Swapping side chains on a minibinder for a CBS domain-containing protein

The starting design is a 66-residue minibinder with three helices, and it rests its second and third against the target, a CBS domain-containing protein.

Target: MKTDVIASIMTKNVICVSPKQKLLDVKHIYEKKNFHHHIPVTENDKLVGMISLADFMYGVNGAGPADDNEIYTKKAVEDIMMPHPKYVGPNETIDDIAEKLTKGRYRALPVVEDNKMIGIVTTADVIRYYLNKHK

Starting design: MVRELLNMSSNEYAFMLAGEARQIKKEIKELKSKGKLSKTERKMLRSLIKQLRETVDMLKEWRAQQ

Here is the predicted structure of the unmutated complex.
């Protein structure tokens, strides 16, 4: 069955972080213009976690934005990430992707092929697909 | 000085949370504009509404700390 739709709707070239990176690196990603609110955590190209903006804000617990705040270097990504995030394969249907999105806490799912994270698909991507297909 | 630093911190992150809430609201509006929704689409709508509420609540908590 040819449903190569995931590849056509997913975001490629996703900015990722590693488990041992400090929250300072996450802070700088969120300070970029075109940041993604959901950041996959990878180790040796394998998906090991996910961070949302909410996860980050709870993790910094009201700290100010100055880079020298101790919390940004004292805590690592692995201290605040969601471990073992749900993900999808490249052959899953859009409805299956939507179903997983509704059951999780995130508006994004990593796409994994051959144990490697290859992209990210969001609720916005799925909604655009439904709007274009059903209108 | 300390007040200014706290205001900068809270404003920047509050701005990011408000942006998240606006994006979720846009997705909800777009999905509702479809008219009749499938079972899966209704589940997505409920999930987005819940996440919007959580984001707004977080924004309120953050602002209250200021």
């Amino acid at each position: 069955m040819k449903t190569d739709v995931i590849a056509s709707i997913m975001t490629k070239n996703v900015i990722c972080v590693s488990p041992k990176q400090k929250l300072l690196d996450v802070k700088h990603i969120y300070e970029k213009k075109n940041f993604h609110h959901h950041i996959p955590v990878t180790e040796n190209d394998k998906l090991v976690g996910m961070i949302s903006l909410a996860d980050f804000m709870y993790g910094v617990n009201g700290a100010g934005p100055a880079d020298d705040n101790e919390i940004y270097t004292k805590k690592a990504v692995e201290d605040i990430m969601m471990p073992h995030p749900k993900y999808v394969g490249p052959n899953e249907t859009i409805d299956d992707i939507a179903e997983k999105l509704t059951k999780g806490r995130y508006r994004a799912l990593p796409v994994v092929e051959d144990n490697k994270m290859i992209g990210i698909v969001t609720t916005a991507d799925v909604i655009r697909y439904y709007l274009n297909k059903h209108k | 000085m300390v007040r200014e630093l706290l205001n900068m911190s809270s404003n920047e992150y509050a701005f990011m949370l408000a942006g998240e809430a606006r994006q979720i609201k846009k997705e909800i509006k777009e999905l509702k504009s479809k008219g009749k929704l499938s079972k899966t689409e209704r589940k997505m709508l409920r999930s987005l509404i819940k996440q919007l509420r959580e984001t707004v609540d977080m924004l309120k908590e953050w602002r209250a700390q200021q």

At one end of the interface, binder Y13, L17, M58 and W62 gather around target M57. In the middle, binder E20 and E27 form salt bridges with target R107. At the other end, binder M44 and K34 meet the target helix bearing I127, Y130 and L131. All structures and binding effects here are computed predictions, not measurements.

1. Problem: Should we expect Y13W with W62Y to change binding? Solution: Yes, predicted binding improves. On helix 2, W13 keeps the tyrosine's packing against target F56 and M57 and a hydrogen bond to Y72, and also reaches K27. On helix 3, Y62 holds on to target M57 but loses G62. The broader ring at 13 may cover more surface, though neither swap is tested alone. Both are carried forward.

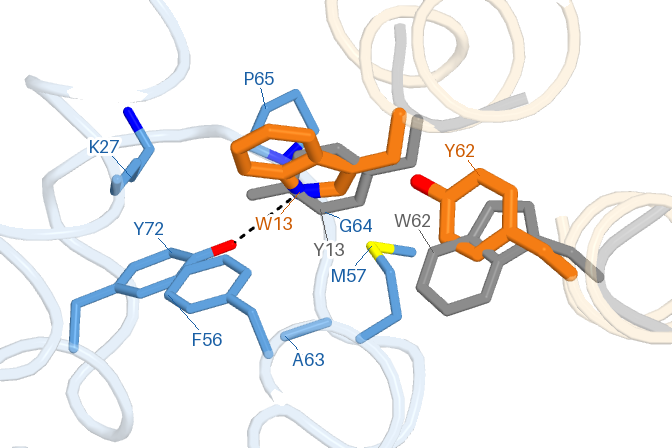
Y13W and W62Y near target K27, F56, M57 and Y72, with old side chains gray, new ones orange and target residues blue. Here and below, any dashes link polar atoms that lie close in one sampled model; a bond that most other predictions lack is treated as absent in the text.

2. Problem: What's the binding verdict on K34L? Solution: Favorable, with stronger binding predicted. The helix 2 lysine lies against target Y130, L131 and H134 and hydrogen-bonds to H134. Leucine gives up that bond but keeps the same neighbors, suggesting that this largely nonpolar patch prefers an uncharged, greasy partner. K34L joins the best design so far.

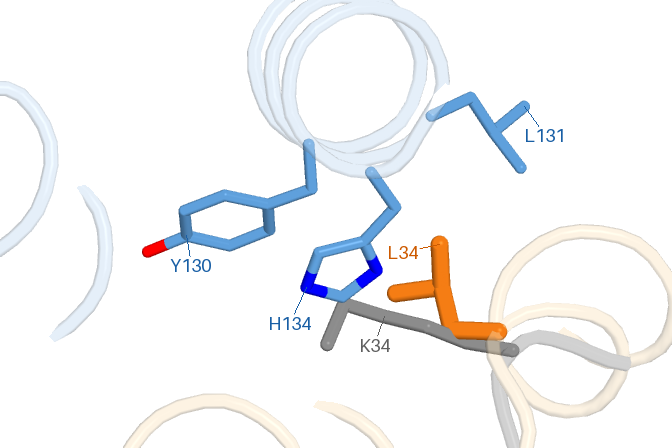
K34L beside target Y130, L131 and H134.

3. Problem: Does L6I undermine what the best design so far does well? Solution: No, it keeps pace in modelled binding. Neither side chain at this helix 1 position makes lasting contact with the target, which probably explains the indifference. L6 stays.

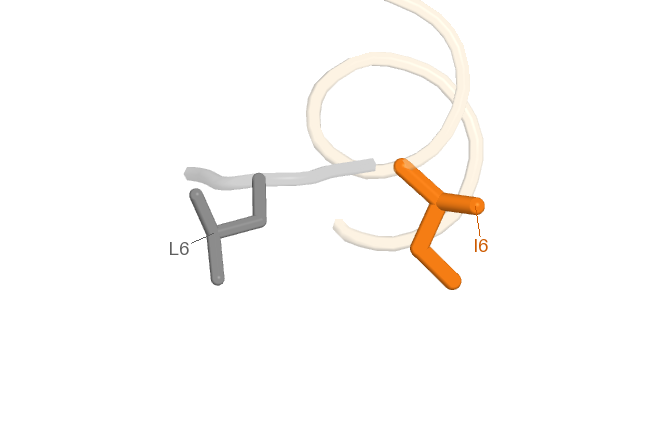
L6I, with the old binder laid onto the new pose and no target residue near enough to draw.

4. Problem: Is the variant with E27A and Q51N a tighter or a looser binder? Solution: Looser, the prediction says. On helix 2, E27 forms a salt bridge with target R107, hydrogen-bonds to T123 and lies against T123, A124 and I127; alanine only grazes I127. On helix 3, N51 still meets R107, as glutamine does. Stripping back position 27 is the likelier cause, though the swaps are not separated. Both are dropped.

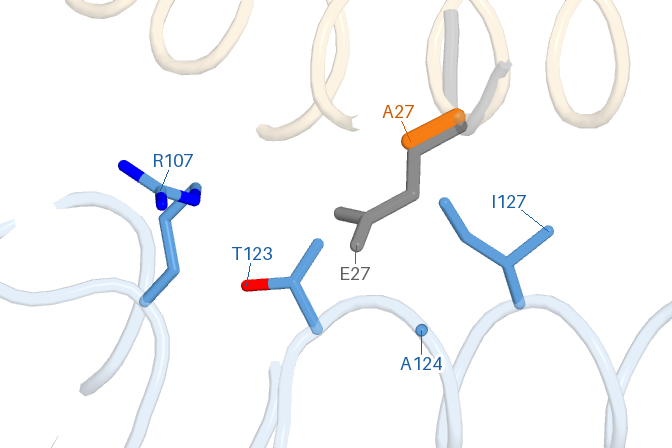
E27A beside target R107, T123, A124 and I127.

5. Problem: Does Y62E give the target a stronger partner? Solution: No, an equivalent one in the model. The helix 3 tyrosine rests on target M57, which glutamate hardly reaches, while binder W13 gains a hydrogen bond to the backbone of target A63. An aromatic ring seems optional at 62, but with no gain, Y62 stays.

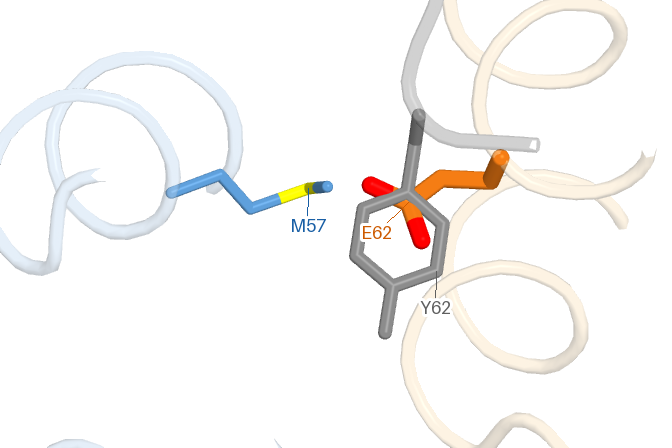
Y62E beside target M57.

6. Problem: Should L48Q with E61T be avoided? Solution: Not necessarily, as the predicted effect is neutral. Both sit on helix 3. Q48 keeps leucine's contact with target T123 but loses R107, and T61 gives up a faint touch on Y58. A polar side chain appears tolerable at 48, next to polar target residues. Neither swap is adopted.

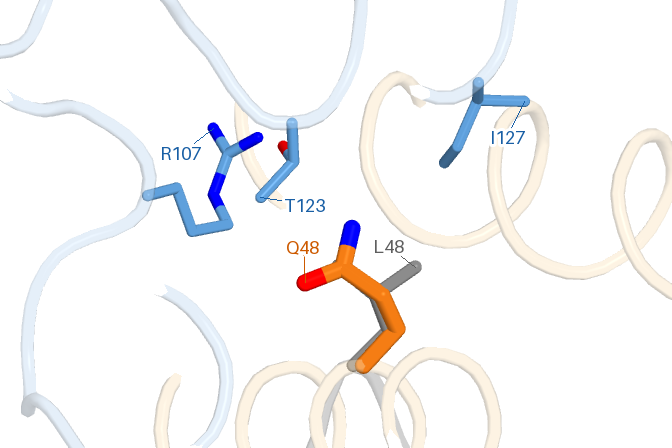
L48Q near target R107, T123 and I127.

7. Problem: Should we expect E12P with M16R to change binding? Solution: No, computed binding stays about the same. On helix 2, P12 removes a negative charge near target E31 and still meets P65. R16 trades methionine's packing on target Y30 for hydrogen bonds to the backbone of Y30 and E31, plus contact with F35. Proline's strain on a helix might offset any benefit. Neither is kept.

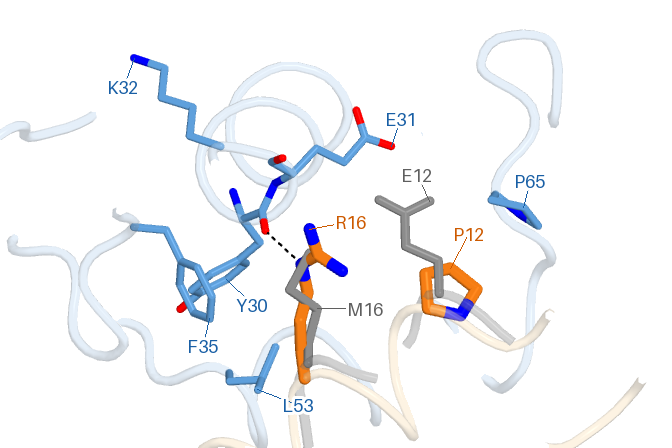
M16R and E12P near target Y30, E31, F35 and P65.

8. Problem: What's the binding verdict on E27D with L34F? Solution: Indifferent, with no real change predicted. On helix 2, the shorter D27 loses the salt bridge to target R107 and the hydrogen bond to T123 but, unlike alanine, stays against A124 and I127. F34 adds target I127 to leucine's contacts. Either the ring compensates, or packing at 27 matters more than its polar bonds. E27 and L34 stay.

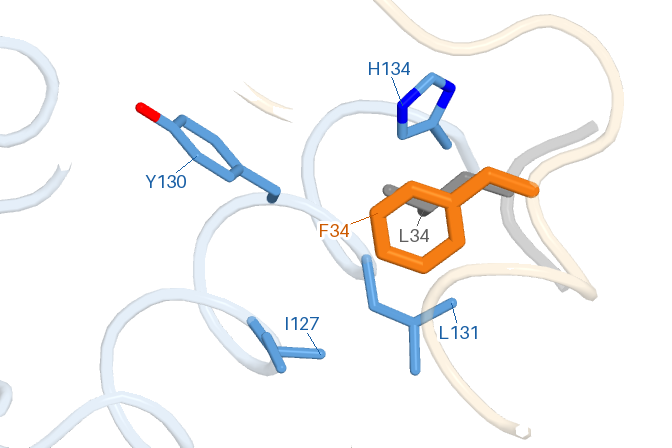
L34F beside target I127, Y130, L131 and H134.

9. Problem: Does E30Y with Q66V undermine the best design so far? Solution: Yes, predicted binding falls sharply. Y30, on helix 2, leans on target L131 just as glutamate does. At the binder's tip, V66 loses a glancing contact with target G62, and elsewhere binder L17 comes away from target L53. These modest changes don't explain so large a drop. Both swaps are discarded.

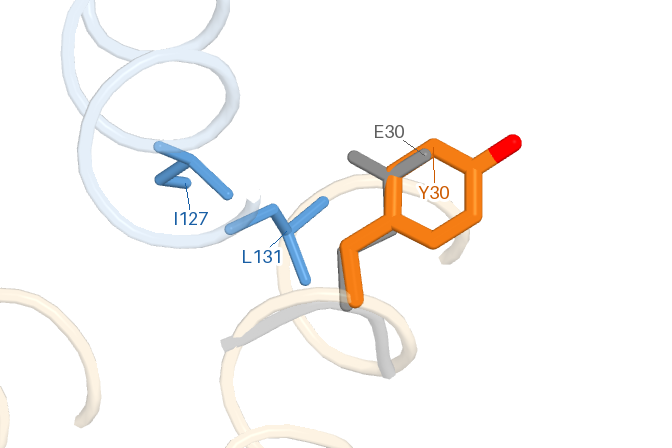
E30Y near target I127 and L131.

10. Problem: Is the variant with E12D and S47A tighter or looser? Solution: Neither; expected affinity matches the best design so far. On helix 2, D12 is still acidic and only brushes target P65, where glutamate makes fuller contact. On helix 3, A47 likewise loosens serine's contact with target T102. These contacts seem to contribute little, and neither swap is kept.

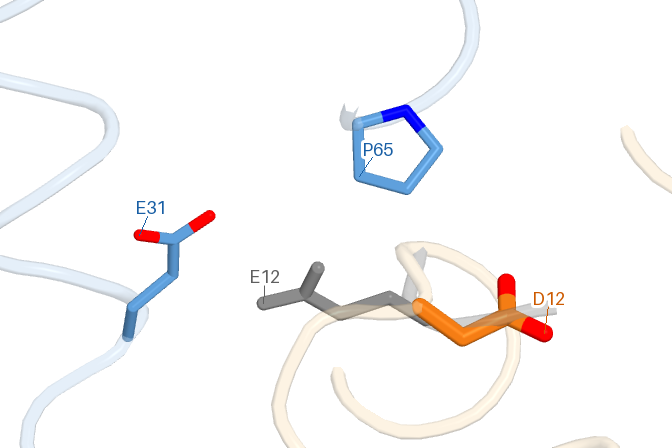
E12D near target E31 and P65.

11. Problem: Does E12L with M44L give the target a stronger partner? Solution: Yes, the model predicts a stronger one. On helix 2, L12 replaces a like charge near target E31 with packing against it, and keeps P65. On helix 3, L44 retains target T102 and I127 but loses methionine's reach to A98 and V126. Since the proline variant also removes the charge without a gain, leucine's packing or helix preference may matter at 12, though M44L could equally be responsible. Both are carried forward.

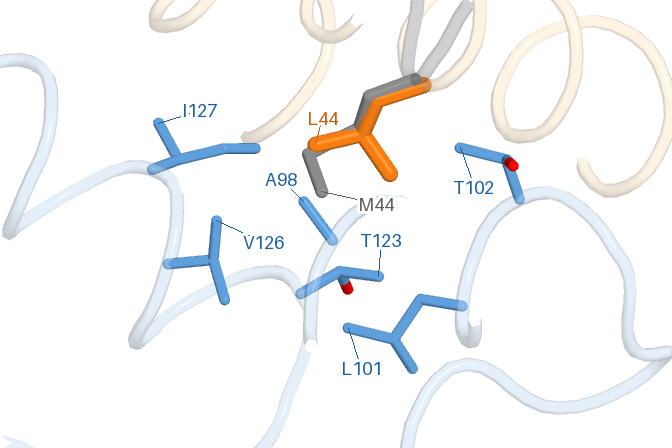
M44L among target A98, T102, V126 and I127.

12. Problem: Should L44R be avoided? Solution: Yes, predicted binding drops steeply. Leucine on helix 3 nestles against target T102 and I127, whereas the arginine variant cannot be placed on the target with any confidence. A long, charged side chain probably fits poorly in this mostly nonpolar site. L44 stays.

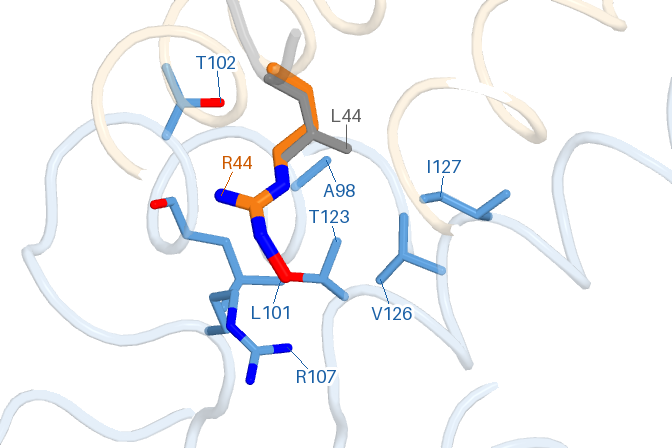
L44R near target T102, R107, V126 and I127.

13. Problem: Should we expect E41Q with L59F to change binding? Solution: No, modelled binding is left intact. On helix 3, Q41 lies against target Y130 as glutamate does, suggesting that this contact needs no charge. Position 59, on the same helix, has no lasting target contact with either side chain. Neither swap is adopted.

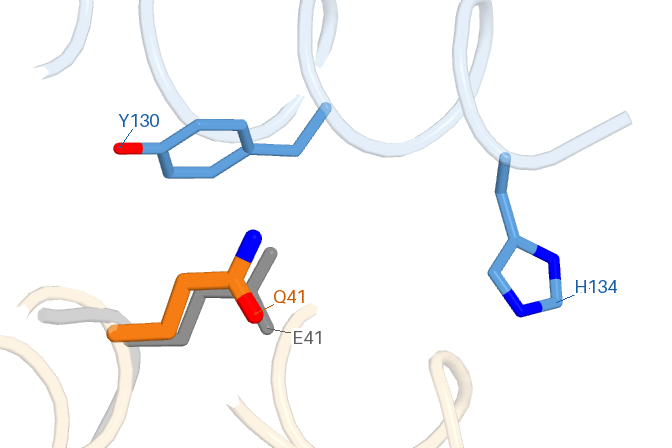
E41Q near target Y130 and H134.

14. Problem: What's the binding verdict on I24M with S47G? Solution: Unfavorable, with weaker binding predicted. M24 on helix 2 meets target R107 as isoleucine does, and G47 on helix 3 skims T102 much like serine, though not L101. Farther off, binder L12 loses target E31, and W13 loses Y30 and G64. Glycine may destabilize the helix where alanine is tolerated, but the blame cannot be assigned. Both are dropped.

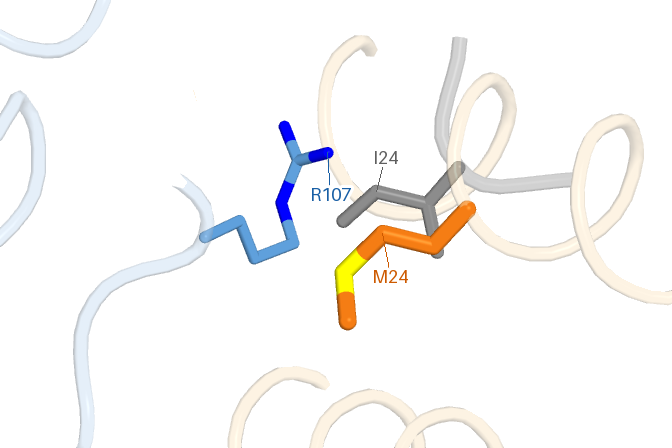
I24M beside target R107.

15. Problem: Does M16E undermine the best design so far? Solution: No, its predicted binding keeps pace. The helix 2 methionine touches target Y30, F35, H37 and L53. Glutamate exchanges all that for a hydrogen bond to H37, while binder W13 picks up L53. Together with the arginine variant, this suggests that polar bonds can stand in for packing at 16. M16 stays.

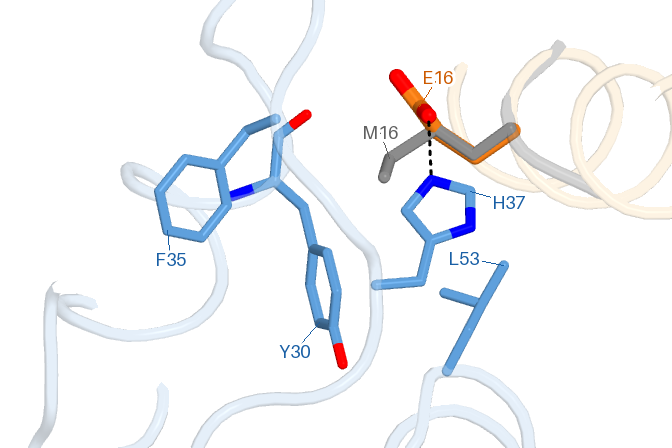
M16E among target Y30, F35, H37 and L53.

16. Problem: Is the variant with N7E and L44Q tighter or looser? Solution: Looser, by prediction. Position 7, on helix 1, has no lasting target contact before or after. On helix 3, Q44 keeps target T102 and gains A98 but loses I127, and binder T40 loses its hydrogen bond to target E99. As with arginine, polarity at 44 is the likely problem, although N7E is not ruled out. Neither is kept.

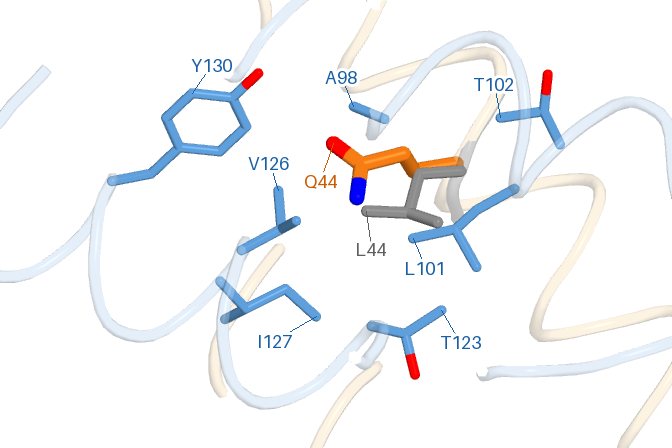
L44Q among target A98, T102, V126 and I127.

The best design overall is variant 11, which carries E12L, Y13W, K34L, M44L and W62Y. Its predicted binding is far better than the starting design's, and its interface is modelled with confidence.

Final design: MVRELLNMSSNLWAFMLAGEARQIKKEIKELKSLGKLSKTERKLLRSLIKQLRETVDMLKEYRAQQ

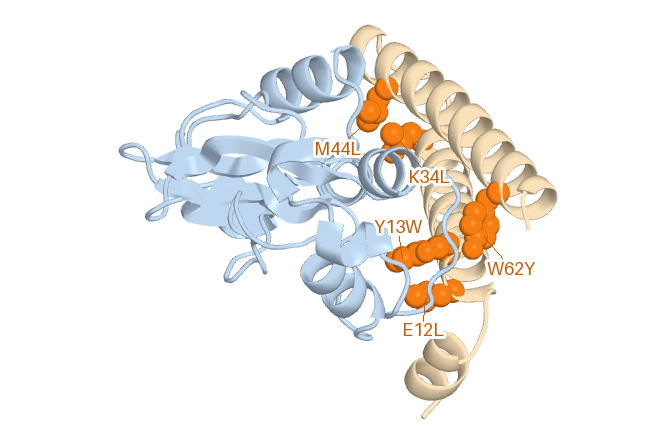
The final complex, with the target pale blue, the binder pale orange and side chains that differ from the start as orange spheres.

So what does this target want? The predictions favor nonpolar side chains at both ends of the interface. At one end, that means a large aromatic at binder 13 against target F56, M57 and Y72, with leucine at 12 beside it, though each arrives with a second swap. At the other, it means leucine at 34 against target Y130, L131 and H134, the one gain traced to a single swap, and leucine or methionine at 44 against T102 and I127.

In the middle, the best design keeps binder E20 and E27 paired with target R107. E20 is never varied, and position 27 seems to need enough side chain to reach target A124 and I127. Binder positions 16 and 62 accept charged residues, and 41 and 48 appear to accept glutamine.

The predictions argue most clearly against arginine at 44, and probably against glutamine there too. They also disfavor E30Y with Q66V, strongly, along with E27A with Q51N and I24M with S47G, without settling which member of each pair does the harm.